# Tuning a minibinder against a pyridoxamine 5'-phosphate oxidase family protein

Our target is a pyridoxamine 5'-phosphate oxidase family protein from Bacteroidota, and the binder is a 73-residue miniprotein.

Target sequence: MTDTCWEDIAADMLAGTENITLASLDEGGFPRPVPMNRLSHQGLRTVWMTTVYGGEKARHFLRDPRAGLCFYTERGSVSLTGEVEVLREPSLLESFWQEGFRRYFPQGASDPQYCLLRFTALQGKGWIDGSFHAFRWER

Starting binder: MSEEEEKRLKRQARRQVVILKRLLEAYGLDLGKKKDVEKFREILVKKMGYSEKEADKAIEVLKERLAYEKAKQ

Predicted structure:
Amino acid sequence: MTDTCWEDIAADMLAGTENITLASLDEGGFPRPVPMNRLSHQGLRTVWMTTVYGGEKARHFLRDPRAGLCFYTERGSVSLTGEVEVLREPSLLESFWQEGFRRYFPQGASDPQYCLLRFTALQGKGWIDGSFHAFRWER
Amino acid sequence: MSEEEEKRLKRQARRQVVILKRLLEAYGLDLGKKKDVEKFREILVKKMGYSEKEADKAIEVLKERLAYEKAKQ
């Protein structure tokens, strides 16, 4: 069980940046880190993103859900390990839809290439305000 | 917390409320009905990754927002 105070501080750091790095496992088993824009999050544990369903990132997670996610601010950095689920449920897709997505998904919330990634953290480490902090969540 | 951080957090909170409102509409649920509140809570926990406590708070916030919007006519 992680220290709730530092977990909340890390979640506030996440709220302060929309840019995160998400790592998947490629076909050869190598980590592939990619900059991503965060759509929303619940605390530090759940992070939502979008991607192209026919794209590389979705292909990687459909094969192997193991993932890394990291972000940083002026207070330090946080590195998470967990799993990503690729989601295409219409109700979820519609709820996250923004008109600005149309340049990537011309058919709107029903575009067959529009999908969501839900990252769920299992463990994390932070270097925040000059000290180490560890986080752990149960499956 | 800086003024800029406050503005960012408020913008994020408003965006989250929009997501929740759209989710409610997509499932055709009415938060004025107890069984629909229970169903929505289950969706937040099982599909959206909320904890039980987070789901309860989110529903409370959403109810307040919807009541405000209705009062504006």

The binder lays its first helix across the target. Its R8, L9 and Q12 sit near target A15 and G16, while Q12 and Q16 hydrogen-bond to the strand region around target S40 and H41. Farther along, binder I19, R22, L23, A26 and Y27 meet the target helix running from S91 to F96. Binder K47 through Y50, where the second helix ends in a loop, add backbone hydrogen bonds to target R118, W48 and T46.

Every structure and binding verdict here comes from computation, not measurement. Each mutant is built on the current lead, the best design so far, and compared with it.

## 1. R22M

Here is the call for R22M: predicted binding is down. Binder R22, on the first helix, rests against target S95 and hydrogen-bonds to the backbone of W97. Methionine keeps the packing but has no side-chain donor, which probably explains the drop.

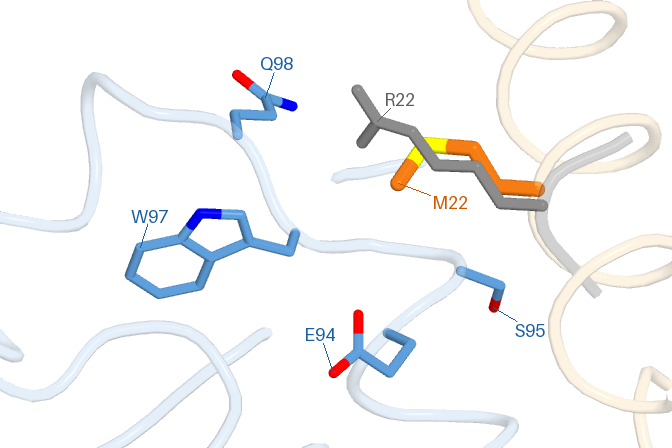
R22M near target S95 and W97, with the old side chain in gray, the new one in orange and target residues in blue. Throughout, dashed lines are the polar contacts of just the one model drawn; the text follows the consensus of the predictions, so the two can differ.

## 2. R22V

R22V lowers the modeled affinity. Valine nestles against target E94 and S95 but cannot bond to W97, and binder R8 and Q12 lose contacts too. With either hydrophobic replacement, packing seems a poor substitute for arginine's hydrogen bond.

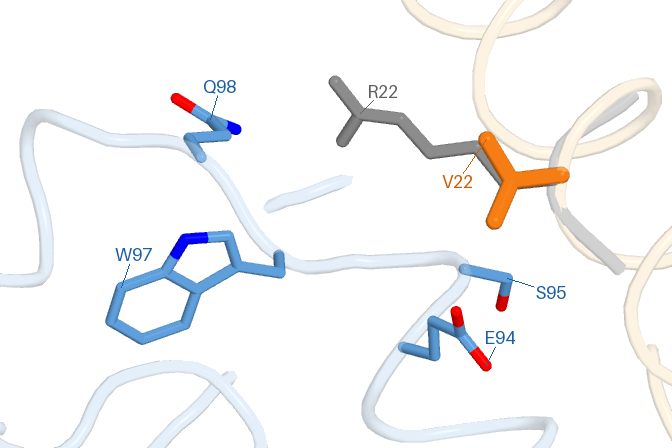
R22V beside target E94, S95 and W97.

## 3. Q12L

For Q12L, the computed verdict is detrimental. Binder Q12 lies against target A15 and hydrogen-bonds to R38 and H41. Leucine only grazes A15, E18 and R38, suggesting that this polar patch suits an amide better than a hydrocarbon.

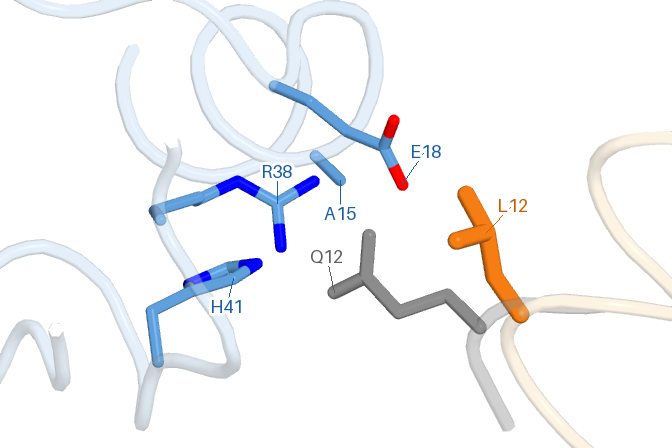
Q12L among target A15, E18, R38 and H41.

## 4. Y27N

Think of Y27N as a neutral swap for predicted binding. Binder Y27 hydrogen-bonds to target E89 and leans on S91, whereas the shorter asparagine just brushes S91. The tyrosine's contacts apparently add little, and the starting design remains the current lead.

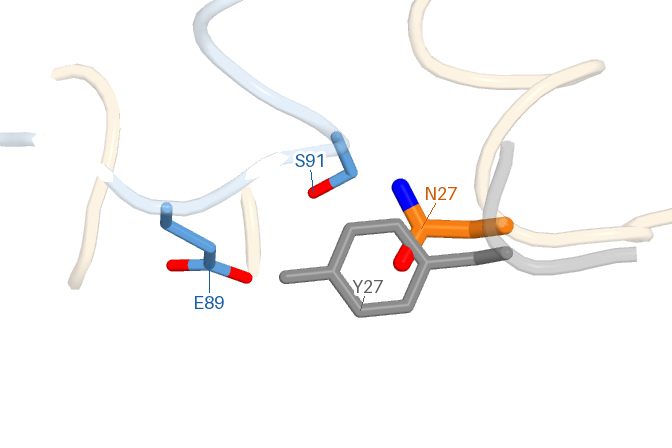
Y27N next to target E89 and S91.

## 5. G49D+Y50D

As far as modeled binding goes, G49D+Y50D is severely detrimental. In the binder's loop, G49 makes a backbone hydrogen bond to target T46, and Y50 rests on Q42. The mutant cannot be placed reliably, so there are no new contacts to read. Lost glycine flexibility, lost ring packing or the added charge could each be responsible.

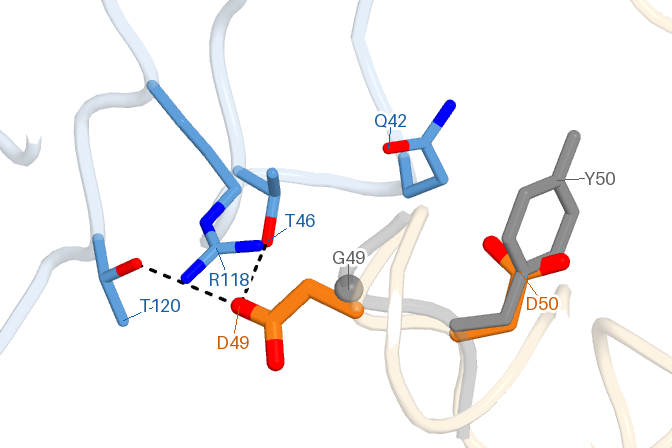
G49D+Y50D with target Q42, T46, R118 and T120.

## 6. L9Q

The modeled complex suggests that L9Q leaves binding about where it was. Glutamine keeps leucine's contact with target A15 and adds a hydrogen bond to the backbone of target D12. Binder Q12, meanwhile, loses its bond to target H41, so gain and loss may cancel.

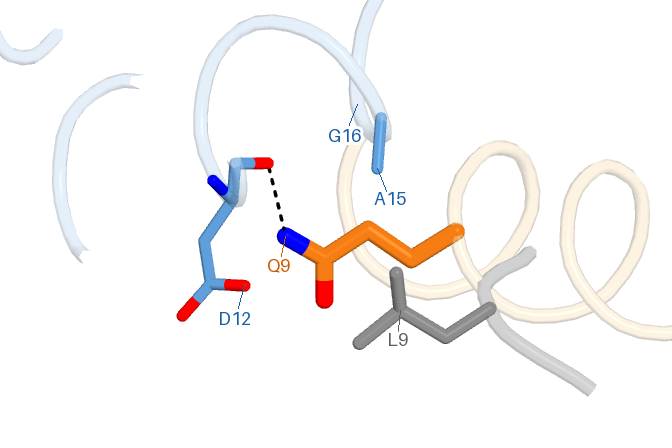
L9Q near target D12, A15 and G16.

## 7. L20N

For L20N, the prediction is that binding goes up. Neither side chain at this first-helix position touches the target consistently, so direct contacts do not explain the gain.

The helix may settle differently. Binder L9 now packs against target D12, binder Q16 adds a hydrogen bond to target Q42, and binder Q12 trades its bond to target H41 for packing. This mutant becomes the current lead.

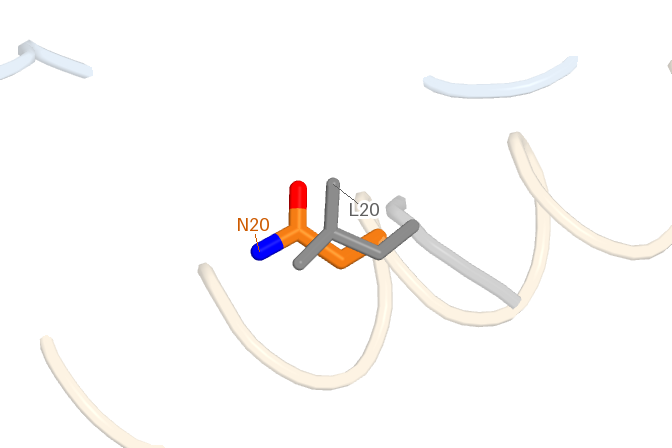
L20N, with no target residue close enough to draw.

## 8. R15L

R15L reduces the predicted affinity. In the current lead, binder R15 only skims target R38 and L39, and leucine is similarly loose against L39 and Q98. Binder K47 also stops packing on target E89. These small changes hardly account for the drop, though arginine may suit the largely acidic target better.

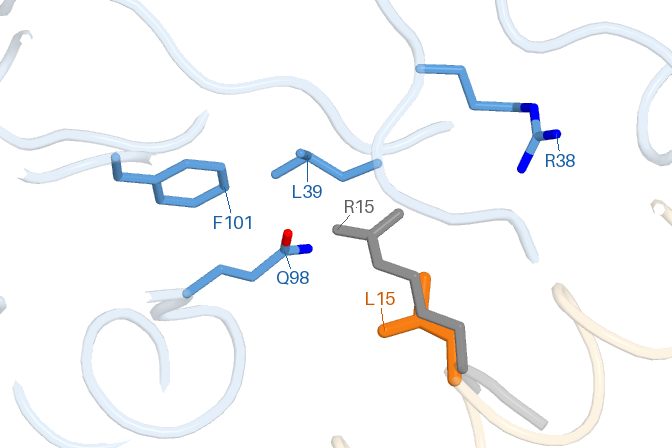
R15L near target R38, L39, Q98 and F101.

## 9. Q16N

Q16N comes out of the calculation as beneficial. Binder Q16 hydrogen-bonds to target S40 and Q42, while asparagine, one carbon shorter, bonds to the backbone of H41 instead.

Nearby contacts shift with it. Binder R8 leaves target G16 for target D8, binder R11 forms a salt bridge with target D12, and binder Q12 packs against target Q42. The shorter amide plausibly lets the helix seat better. The current lead now carries L20N+Q16N.

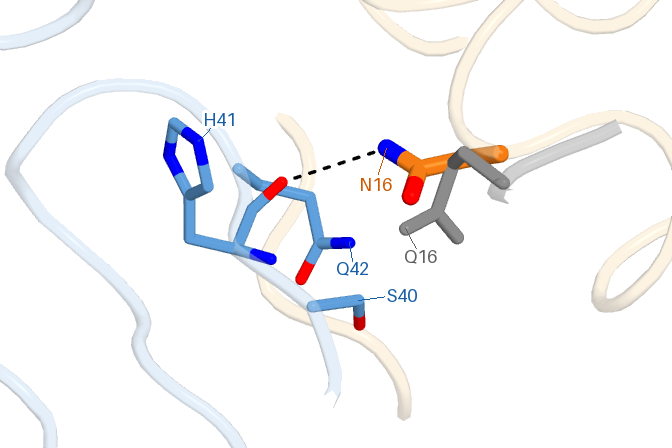
Q16N beside target S40, H41 and Q42.

## 10. I19L

Consider I19L an even trade for modeled binding. Both isomers pack against target S95 and F96, while a few contacts elsewhere come and go. This spot seems to accept either shape of a medium-sized hydrophobic side chain. The current lead keeps I19.

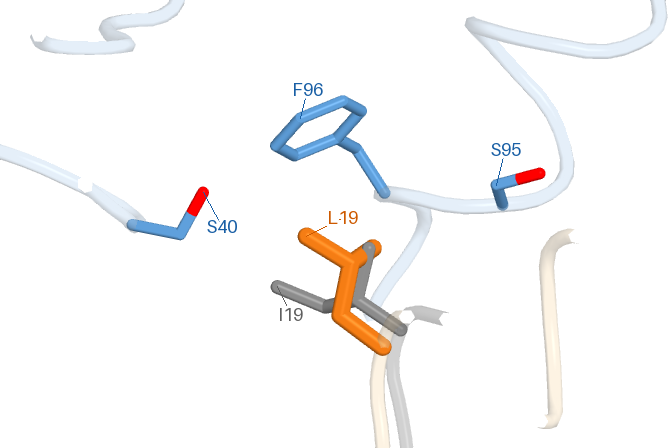
I19L with target S40, S95 and F96.

## 11. A26E

In terms of predicted binding, A26E is neutral. Binder A26 sits against target S91. Glutamate keeps that contact and extends to target E94, but brings two negative charges together. Repulsion may offset the extra packing, and the swap is not kept.

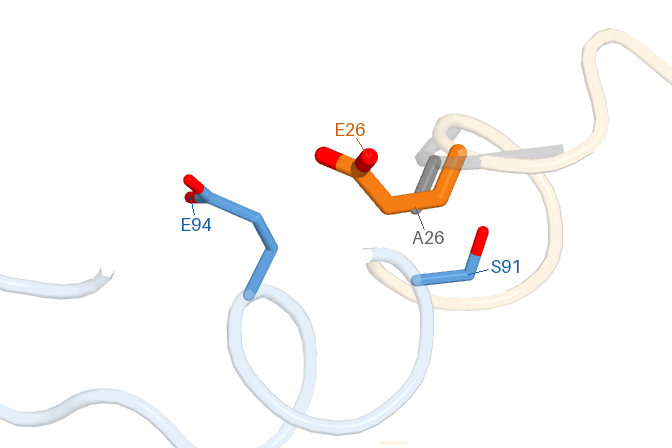
A26E beside target S91 and E94.

## 12. N16F

The model suggests that N16F loosens binding sharply. Binder N16's hydrogen bond to the target H41 backbone disappears, and phenylalanine finds no stable contact in return. Binder R8, R11 and Q12 also lose the contacts they gained with Q16N. A bulky, nonpolar ring appears ill-suited to this strand edge.

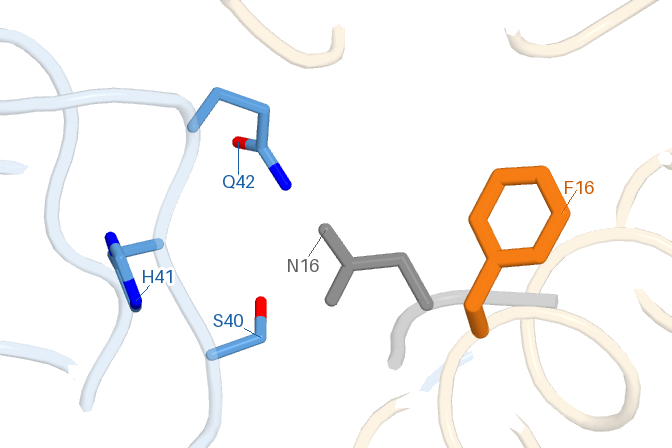
N16F near target S40, H41 and Q42.

## 13. K10E+Y27N

The call for K10E+Y27N is that predicted binding stays flat. Binder position 10 makes no lasting target contact with either charge. Asparagine at 27 again gives up the hydrogen bond to target E89 and most of the contact with S91, echoing the tolerance seen in mutant 4. Neither swap is carried forward.

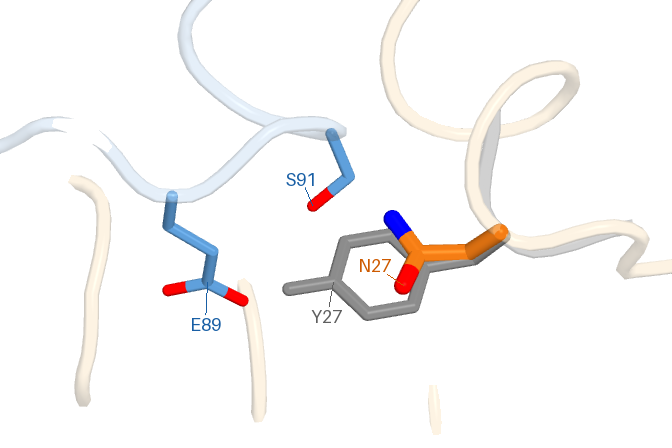
The Y27N swap with target E89 and S91.

## 14. R8D+L44I

R8D+L44I brings the computed affinity down. Binder R8 forms salt bridges with target D8 and D12, and aspartate puts a negative charge beside both. Position 44, on the binder's second helix, has no consistent target contact before or after. Charge repulsion is the likelier cause, although the swaps are not tested separately.

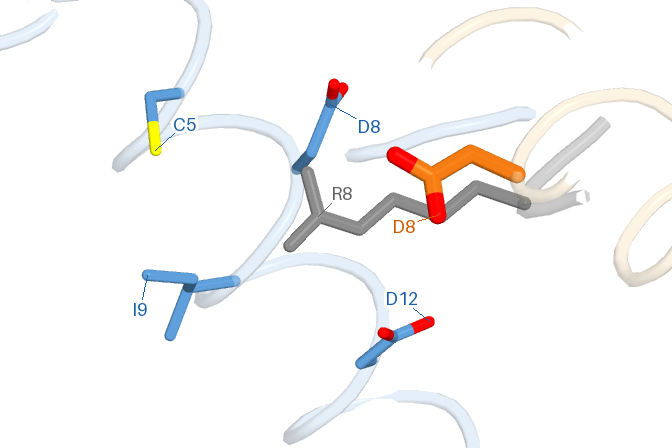
The R8D swap near target C5, D8, I9 and D12.

## 15. I19T

The modeled verdict on I19T is unfavorable. Threonine still touches target F96 but loses S95, and binder L23 comes off target L92. New contacts at binder R15 and A26 do not compensate. Since leucine is tolerated here, the problem is probably threonine's smaller, more polar side chain.

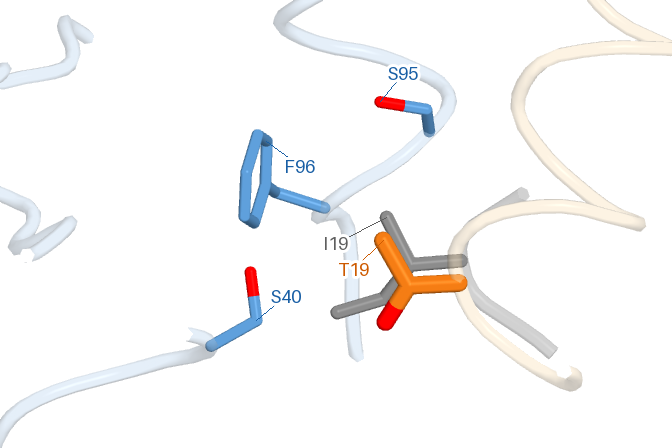
I19T with target S40, S95 and F96.

## 16. R15Y

Think of R15Y as a major downgrade to predicted binding. Binder R15 now rests on target A15, whereas tyrosine hydrogen-bonds to R38 and packs against H41. That looks like a richer interface, so the contacts do not explain the result. Like leucine, though, tyrosine removes a flexible positive side chain.

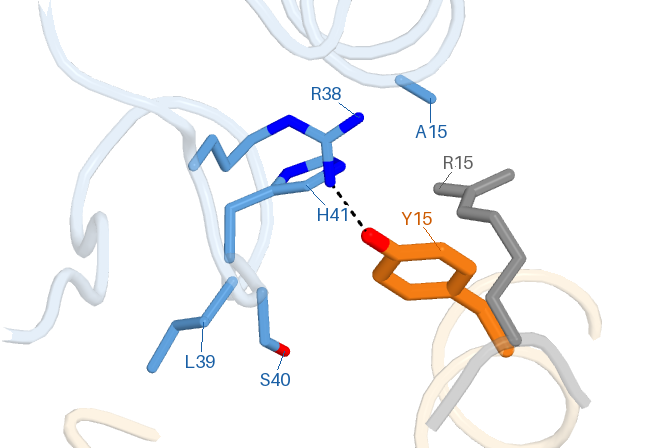
R15Y among target A15, R38, L39, S40 and H41.

## 17. A26V+K47F

Where computed binding is concerned, A26V+K47F is strongly detrimental. Valine at binder position 26 adds target E94 to the S91 contact. Phenylalanine at 47 keeps the backbone bond to target R118 and packs on L92, but forfeits lysine's salt bridge with E89. Binder L23 also loses target L92. The missing salt bridge is a reasonable suspect, but neither swap is isolated.

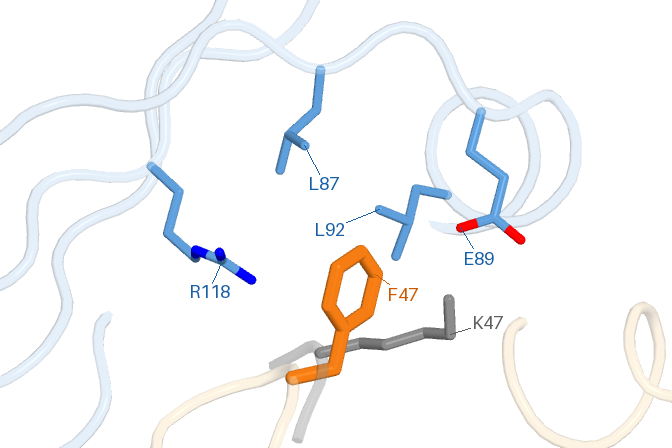
The K47F swap near target L87, E89, L92 and R118.

## 18. N16Y

The modeled complex suggests that N16Y weakens binding. Tyrosine replaces asparagine's bond to the target backbone with hydrogen bonds to R38 and H41, and packs against S40 and H41. Its hydroxyl may be why it suffers less than phenylalanine, but both rings trail the compact amide.

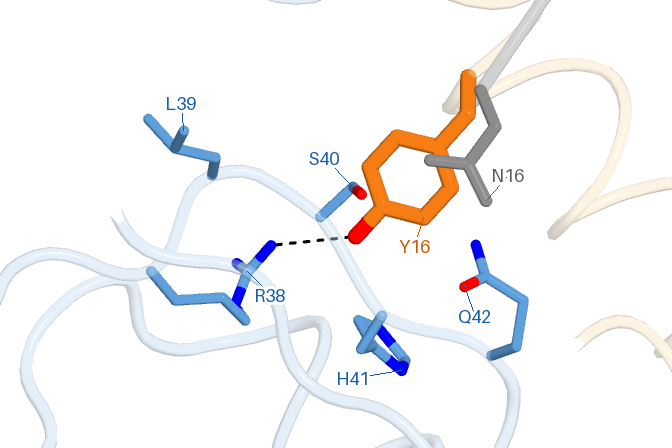
N16Y beside the target stretch from R38 to Q42.

## 19. R11D+L23A

Here is the call for R11D+L23A: predicted binding is up. Aspartate at binder position 11 gives up the salt bridge with target D12. Alanine at 23 loses leucine's packing on target L92 and only grazes S95. Binder I19 and M48 shed some packing as well.

In exchange, binder A26 gains a backbone hydrogen bond to target S91, and binder Y27 packs against target E89. A smaller residue at 23 may let this end of the helix settle closer, but neither swap can be credited alone. This mutant becomes the current lead.

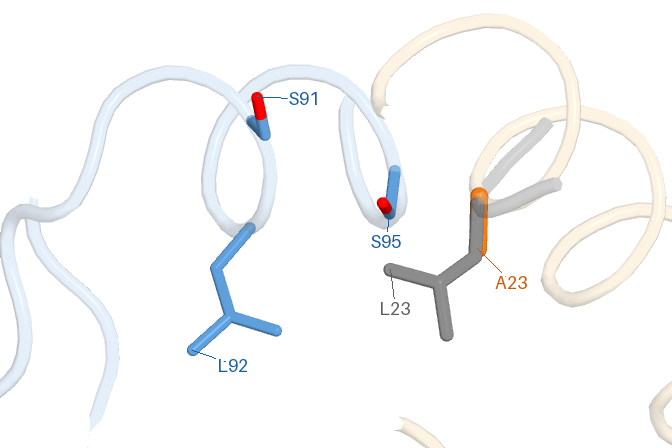
The L23A swap near target S91, L92 and S95.

## What this target wants

The best design overall carries R11D+Q16N+L20N+L23A. Its modeled interface is confident, and it is predicted to bind far better than the start.

Final binder: MSEEEEKRLKDQARRNVVINKRALEAYGLDLGKKKDVEKFREILVKKMGYSEKEADKAIEVLKERLAYEKAKQ

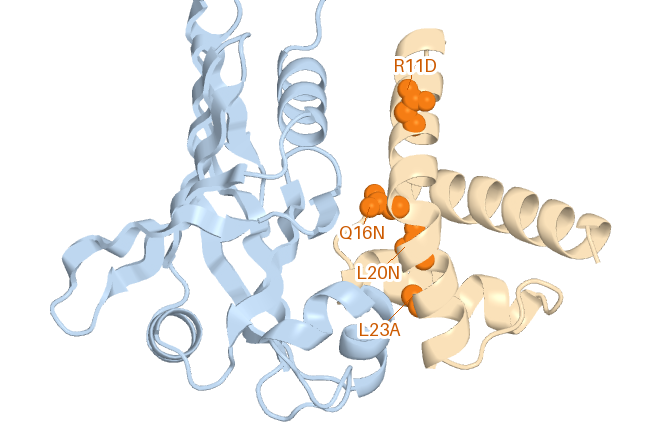
The final complex, with the target in pale blue, the binder in pale orange and the changed side chains as orange spheres.

Along the binder's first helix, the predictions favor an amide at 12 and a short one at 16, where asparagine bonds to the target H41 backbone. Position 19 wants isoleucine or leucine against target F96. Arginine is preferred at 22, reaching the target W97 backbone, and at 15, for less obvious reasons.

Evidence from paired swaps supports keeping binder R8 opposite target D8, binder K47 opposite target E89, and the binder's G49 and Y50 against target T46 and Q42. Asparagine at 20 and the combination of D11 and A23 are favored despite making little direct contact. Binder positions 9, 10, 26 and 27 show some room for change.

The models argue against aromatic rings at 15 or 16, hydrophobic replacements at 12, 15 or 22, threonine at 19, an acid at 8 and a pair of acids in the loop. They favor well-placed polar groups around a small hydrophobic contact, and extra bulk does not pay off in these mutants even when it touches more of the target.